# Designing a minibinder for an Aneurinibacillus integrase

The target is a site-specific integrase from Aneurinibacillus.

Target sequence: MATNPAHTVEKPKQKAKQFNVWSEEETIRFLAVAKQSRYYIVFLLAIYTGMRQGEILGLRVRDVDIQRRTISINRIMLNNGKGFKEGTKTSGSSRTVVFPSSIVPDLQKAIEGKQPDDTLVMTSICTTLKPNNITRRFRNLIEVAKVPKIRFHDLRHTHATIMLKQGVHPKIVAERLGHSRTQLTLDTYSHVLPSMQAEAADNFGQVLDRYATKNTTTSEN

Starting binder: EEDEEEEEEEEEFLLQDYEDQEFLIALVYEKAEEAKGKNPELAEEYMKILDELYRQLEELEREFNQ

Here is the predicted structure of the unmutated complex.
Amino acid sequence: MATNPAHTVEKPKQKAKQFNVWSEEETIRFLAVAKQSRYYIVFLLAIYTGMRQGEILGLRVRDVDIQRRTISINRIMLNNGKGFKEGTKTSGSSRTVVFPSSIVPDLQKAIEGKQPDDTLVMTSICTTLKPNNITRRFRNLIEVAKVPKIRFHDLRHTHATIMLKQGVHPKIVAERLGHSRTQLTLDTYSHVLPSMQAEAADNFGQVLDRYATKNTTTSEN
Amino acid sequence: EEDEEEEEEEEEFLLQDYEDQEFLIALVYEKAEEAKGKNPELAEEYMKILDELYRQLEELEREFNQ
């Protein structure tokens, strides 16, 4: 009897291929174009950590620990861009994610000259950052990069897809995404160690680095 | 108006959580199926995770309907 042929699981309503995600190559092409945007750090974090847009926009400088390479996610920017909501909708969404060493310089630059309580992502002309401006810029950059049109939220799905493709354990992926019930209900596997997340994050960064090097030099192939 | 925006924002997060859960289930299911022919031990581990993910999906459905 192969390892439990009687163990069956309900087939999902939608197949993974029906979800809109980018490949590693498409992701890197987008990032190369997005690097010139003042919103670059927003797209970078969405791709490298899987954070929701509101979570990224709600980050404070103090929420980023460069030495430990962690981001503490504990508030969101409201959709109207005029304030923050402390904590997440559910207690399971508050979390810590590890980011790869490859984006440390970008995060250090975003922190430079700011105080711990400052919002990490600030506009130069107002204290209010509107999520719609991010979405509009995202769509414009997609057109320039000539990658498939996806929603900003689909960057989280892209992050998760790339991690699972690399063999990252689904519990680690779920923890990074901050599903509302994941930590409370996966107690059998609840001991996801920080080192396991750090390894997954660095592997993600290395995968994208290989595609970035390939793109910058493969025109010569 | 402000109260309506907060209620819509909360509902949007629940819908995003539900979509993310469906997405994760679809992805892990595909990986479990791929593993069955190559690594039965890994496939069984993914199947156990799927059982829990579906249970969580049911909990999300109950919260959304309350």

All structures here are computed, so every effect on binding is a prediction rather than a measurement.

## The first helix and the target's N-terminal stretch

Q: What does E22->A/E30->A do to the starting binder, our first parent? E22 grazes the target's K13 and F19, while E30 rests against its A16.

A: The variant is predicted to weaken binding and is dropped. Position 30 loses its contact and the binder shifts, pulling its F23, A26 and Y29 away from some target partners. One or both glutamates may help position the helix.

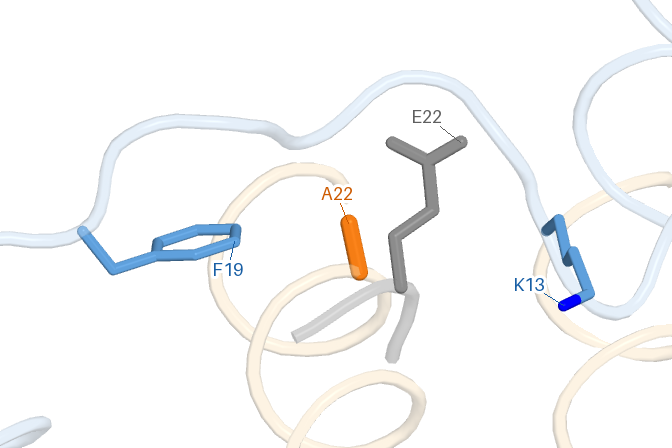
E22->A beside target K13 and F19, with the old side chain gray, the new one orange and target residues blue. Dashes in these pictures mark polar contacts in a single prediction; the discussion ignores those that don't recur across predictions.

Q: How does L27->F/Y54->V fare? L27 sits against target T161 and L164. Y54 lies on target V9 and E10, hydrogen bonding to the latter's backbone.

A: Predicted binding weakens sharply, so the parent stays. F27 keeps only L164, V54 has no lasting contact, and the binder shifts. Valine lacks tyrosine's reach and hydroxyl, and phenylalanine may fit poorly, but their effects cannot be separated.

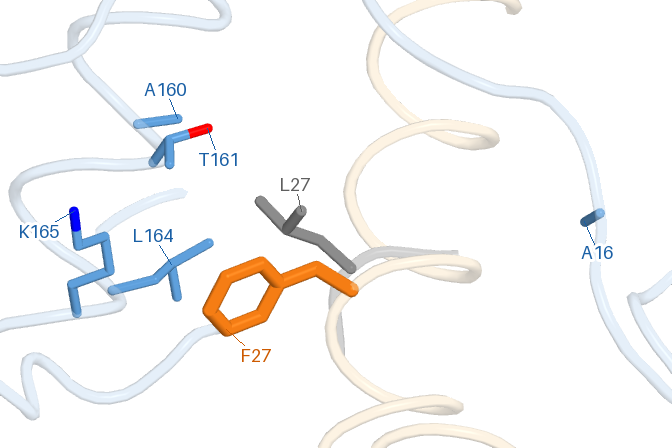
L27->F near target T161, L164 and K165.

Q: What about Q21->L/L27->D? Q21 hydrogen bonds to target H179, and L27 meets target T161 and L164.

A: This pair is predicted to weaken binding and is set aside. L21 touches H179 without the hydrogen bond, and D27 loses T161. Placing a charge against the target's nonpolar L164 is probably costly, though either edit could contribute.

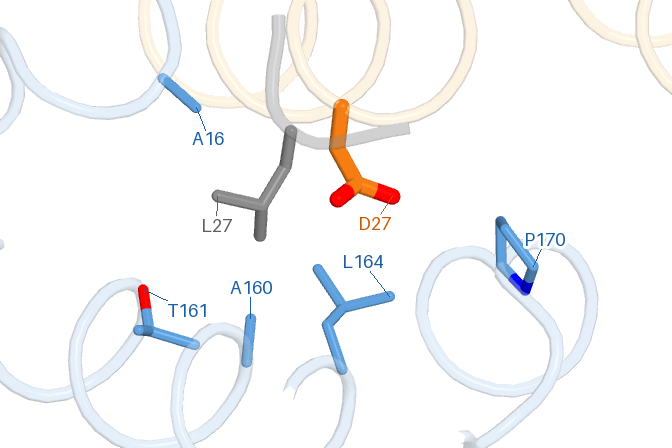
L27->D near target A160, T161 and L164.

## The nonpolar center

Q: What happens with I49->V/L53->F on the second helix? I49 touches target H169 and P170, while L53 has no consistent target partner.

A: The edits are predicted to strengthen binding, and this variant becomes the parent. V49 keeps P170, F53 reaches target P170 and A174, and binder E52 gains a salt bridge to target K171. The ring plausibly covers surface that leucine misses, perhaps with valine making room.

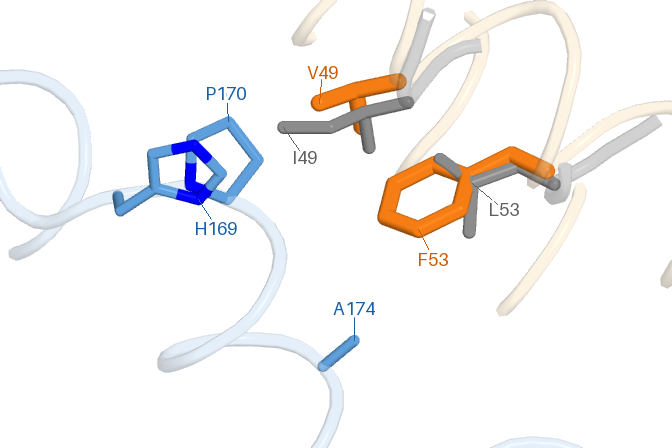
I49->V/L53->F beside target H169, P170 and A174.

Q: How does F13->M/F23->L compare? F13 contacts target I76 and S91, and F23 lies against target F19, V21, H157 and A160.

A: Binding is predicted to strengthen, so both edits join the parent. M13 keeps I76, and L23 keeps F19 and H157. Elsewhere, binder K31 gains a hydrogen bond to the backbone of target L164, and binder M47 regains target T8. Slimmer side chains may let the helices settle better.

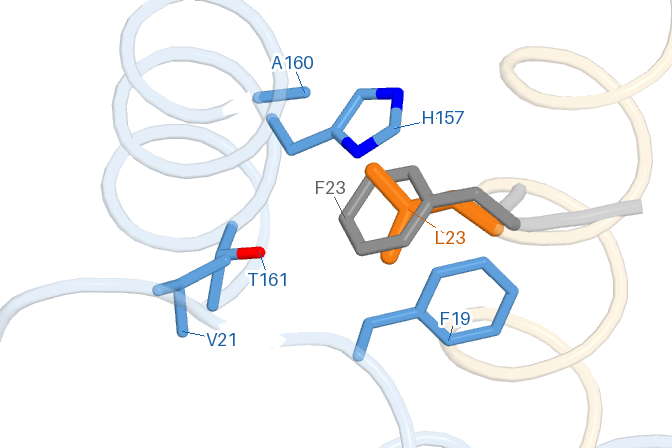
F23->L among target F19, V21, H157 and A160.

## Along the first helix

Q: What follows from E5->D/E9->H? E5 brushes target N80, while E9 touches target L78 and N79 and hydrogen bonds to the N79 backbone.

A: Predicted binding is about the same, and the parent stays. D5 hydrogen bonds to N80, and H9 lies against target I76 and L78. These contacts may simply offset the loss of N79.

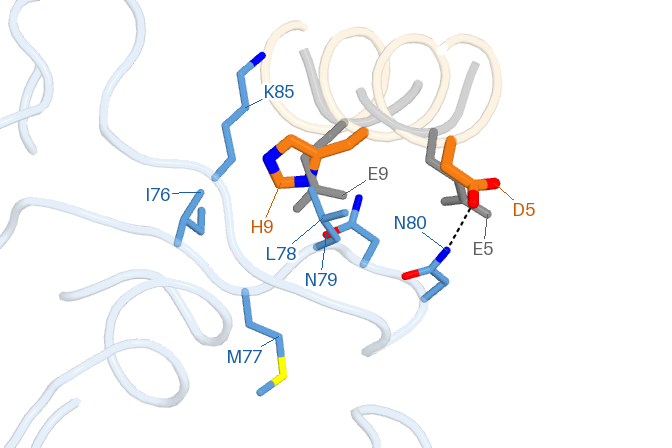
E5->D/E9->H near target I76, L78, N79 and N80.

Q: And L24->V/L27->F? L24 nestles against target A174 and L177, and L27 now touches target A16, T161 and L164.

A: Together they are predicted to weaken binding, and neither is kept. V24 only skims the target, while F27 meets target L164 and K165 but loses A16 and T161. Binder K31's hydrogen bond also goes. Valine may be too short here, and phenylalanine too bulky.

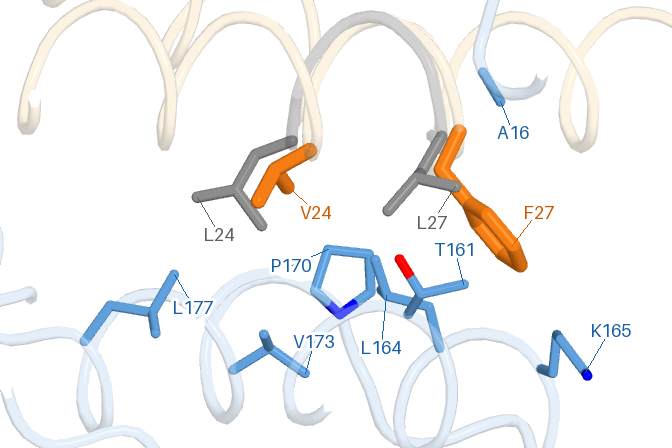
L24->V/L27->F near target T161, L164, K165 and L177.

Q: What does E9->H/D17->S do? E9 contacts target L78 and N79. D17 forms a salt bridge with target R52 and touches target H179.

A: The variant leaves predicted binding essentially unchanged and is not adopted. H9 again meets target I76 and L78, and S17 hydrogen bonds to R52. A neutral polar partner may be enough for that arginine.

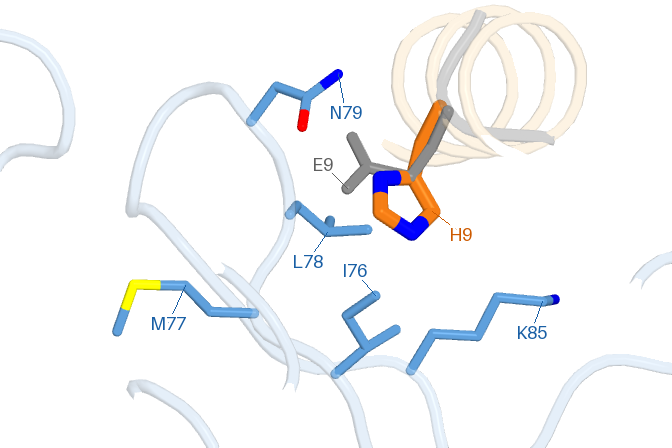
E9->H beside target I76, L78, N79 and K85.

## The edges of the interface and the L164 patch

Q: How about E9->H/E45->D? E9 sits on target L78 and N79, while E45 hydrogen bonds to target H169.

A: Little change in binding is predicted, so the parent remains. H9 touches target I76 and L78 and hydrogen bonds to N79. The shorter D45 loses H169, suggesting that this bond adds little.

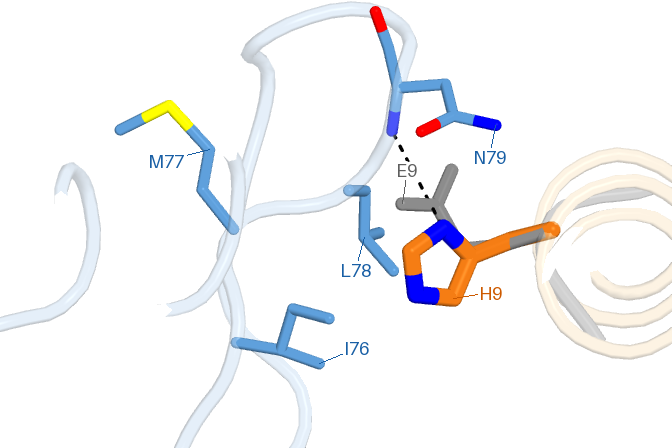
E9->H with target I76, M77, L78 and N79.

Q: What comes of L14->A/M47->K? L14 has no regular target contact, and M47 lies along target H7, T8 and V9.

A: Predicted binding holds roughly level, and the edits are left behind. A14 stays clear of the target, while K47 keeps H7 and V9. Lysine's long hydrocarbon stem probably stands in for methionine.

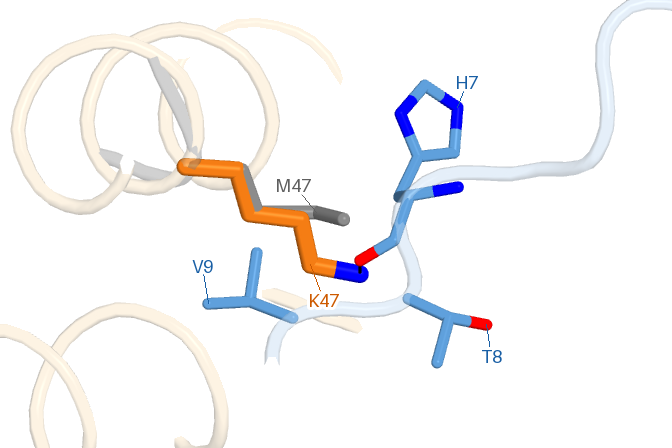
M47->K beside target H7, T8 and V9.

Q: Where does L27->F/E44->D lead? L27 contacts target A16, T161 and L164, and E44 touches and hydrogen bonds to target H7.

A: It is predicted to weaken binding and is discarded. F27 keeps only L164, and D44 loses H7. Suspicion falls on position 27, since E9->H/E45->D also loses the E44 contacts with little predicted effect.

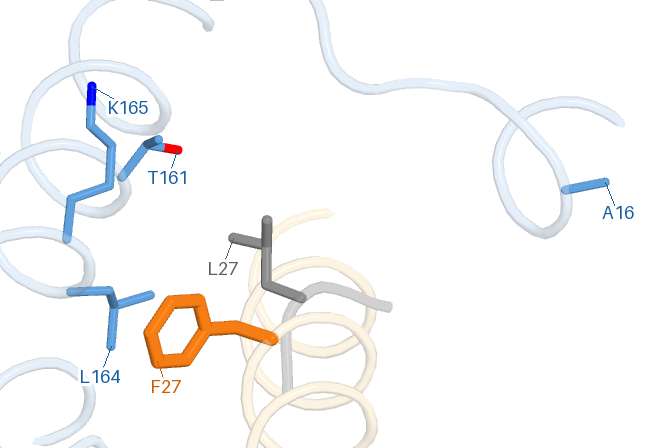
L27->F among target A16, T161, L164 and K165.

Q: What is the effect of E6->Q/R55->S? E6 only just reaches target K85, and R55 has no stable target partner.

A: Binding is predicted to stay much the same, and the parent is retained. Neither new residue holds a target contact, which likely explains why removing these charges matters so little.

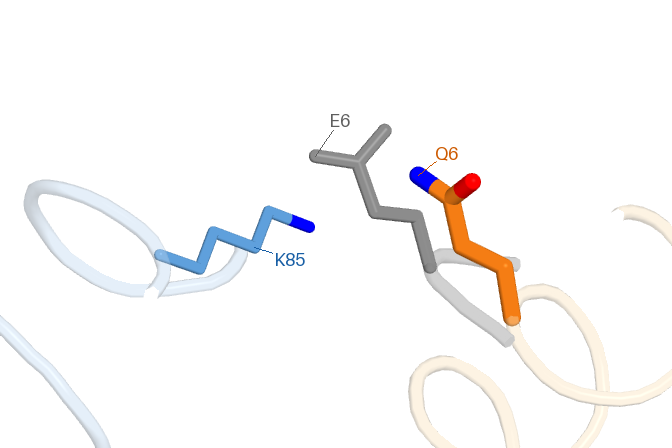
E6->Q near target K85.

Q: How does M13->P/Q56->M turn out? M13 rests on target I76, and Q56 lightly touches target H179 and T182.

A: No clear change in binding is predicted, so neither edit carries forward. P13 loses I76, nearby hydrogen bonds to target N79 disappear, and M56 settles against H179. Proline usually disrupts helices, so this region may contribute little, or gains elsewhere may compensate.

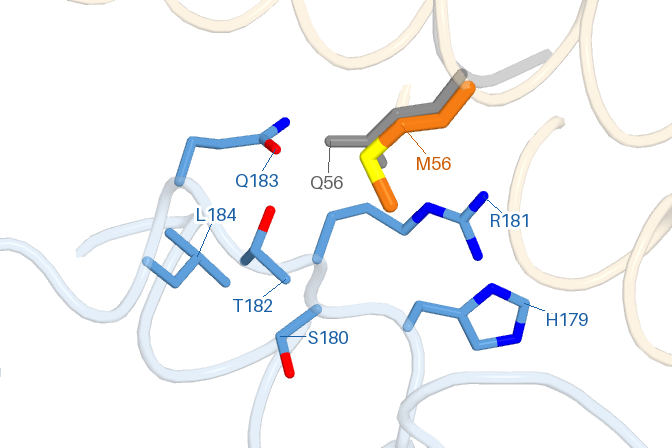
Q56->M near target H179, R181 and T182.

## The P170 patch and the histidine cluster

Q: What happens with F53->V/R55->E? F53 covers target P170 and A174, while R55 makes no lasting target contact.

A: The pair is predicted to weaken binding, leaving the parent in place. Neither new residue engages the target, and binder L24 loses target L177. Because position 55 tolerates serine, the missing ring is the likelier cause, although the charge reversal could contribute.

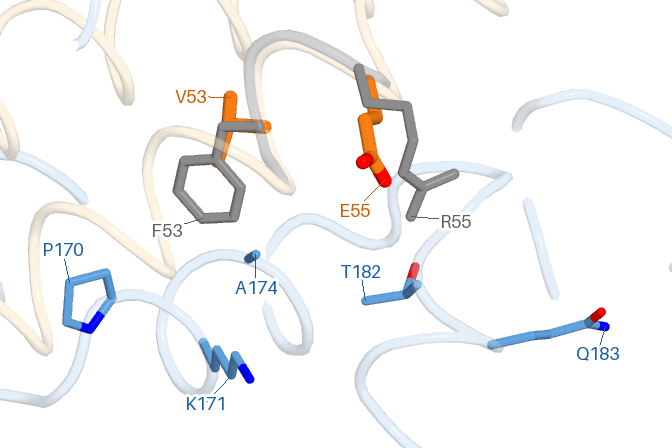
F53->V/R55->E near target P170, K171 and A174.

Q: What about D20->T/E52->Q? D20 hydrogen bonds to target H153, H157 and H179 and forms a salt bridge with target R156. E52 pairs with target K171 and hydrogen bonds to target T185.

A: Predicted binding hardly moves, and the parent stays. T20 keeps hydrogen bonds to H153 and H157 and still touches H179, while Q52 hydrogen bonds to K171. Both salt bridges vanish, so neutral polar contacts, perhaps helped by gains elsewhere, seem sufficient.

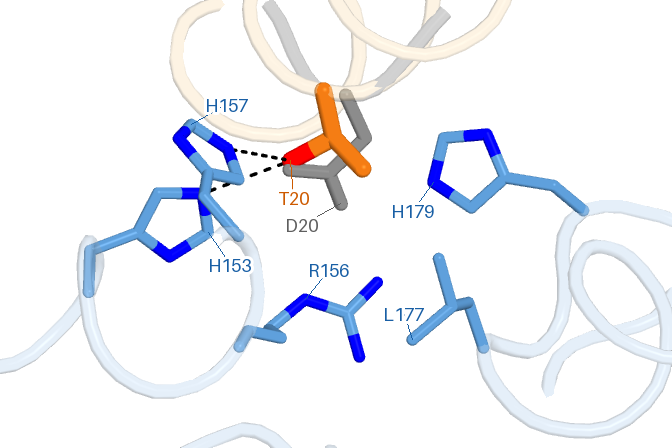
D20->T among target H153, R156, H157 and H179.

## The whole interface

The best design carries F13->M/F23->L/I49->V/L53->F, which together are predicted to strengthen binding greatly over the start.

Final binder: EEDEEEEEEEEEMLLQDYEDQELLIALVYEKAEEAKGKNPELAEEYMKVLDEFYRQLEELEREFNQ

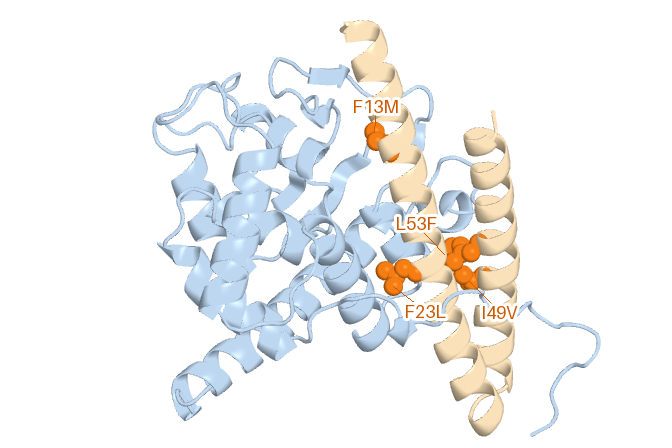
The final complex, with the target pale blue, the binder pale orange and side chains that differ from the start as orange spheres.

The predictions favor a closely fitted nonpolar center: binder L24 against target A174 and L177, binder L27 against target A16, T161 and L164, and an aromatic ring at binder position 53 over target P170 and A174, alongside binder V49. They also prefer methionine and leucine to the two phenylalanines at binder positions 13 and 23. Binder Y54 looks worth keeping against target V9 and E10. Since all edits come in pairs, these individual roles are inferences.

Around that center, binder positions 17, 20 and 52 appear to accept either acidic or neutral hydrogen-bonding side chains, facing target R52, the histidine cluster and K171 respectively. Binder positions 5, 6, 9 and 14 seem permissive. The predictions argue against phenylalanine or aspartate at binder position 27, valine at 24, 53 or 54, and trimming both 22 and 30 to alanine.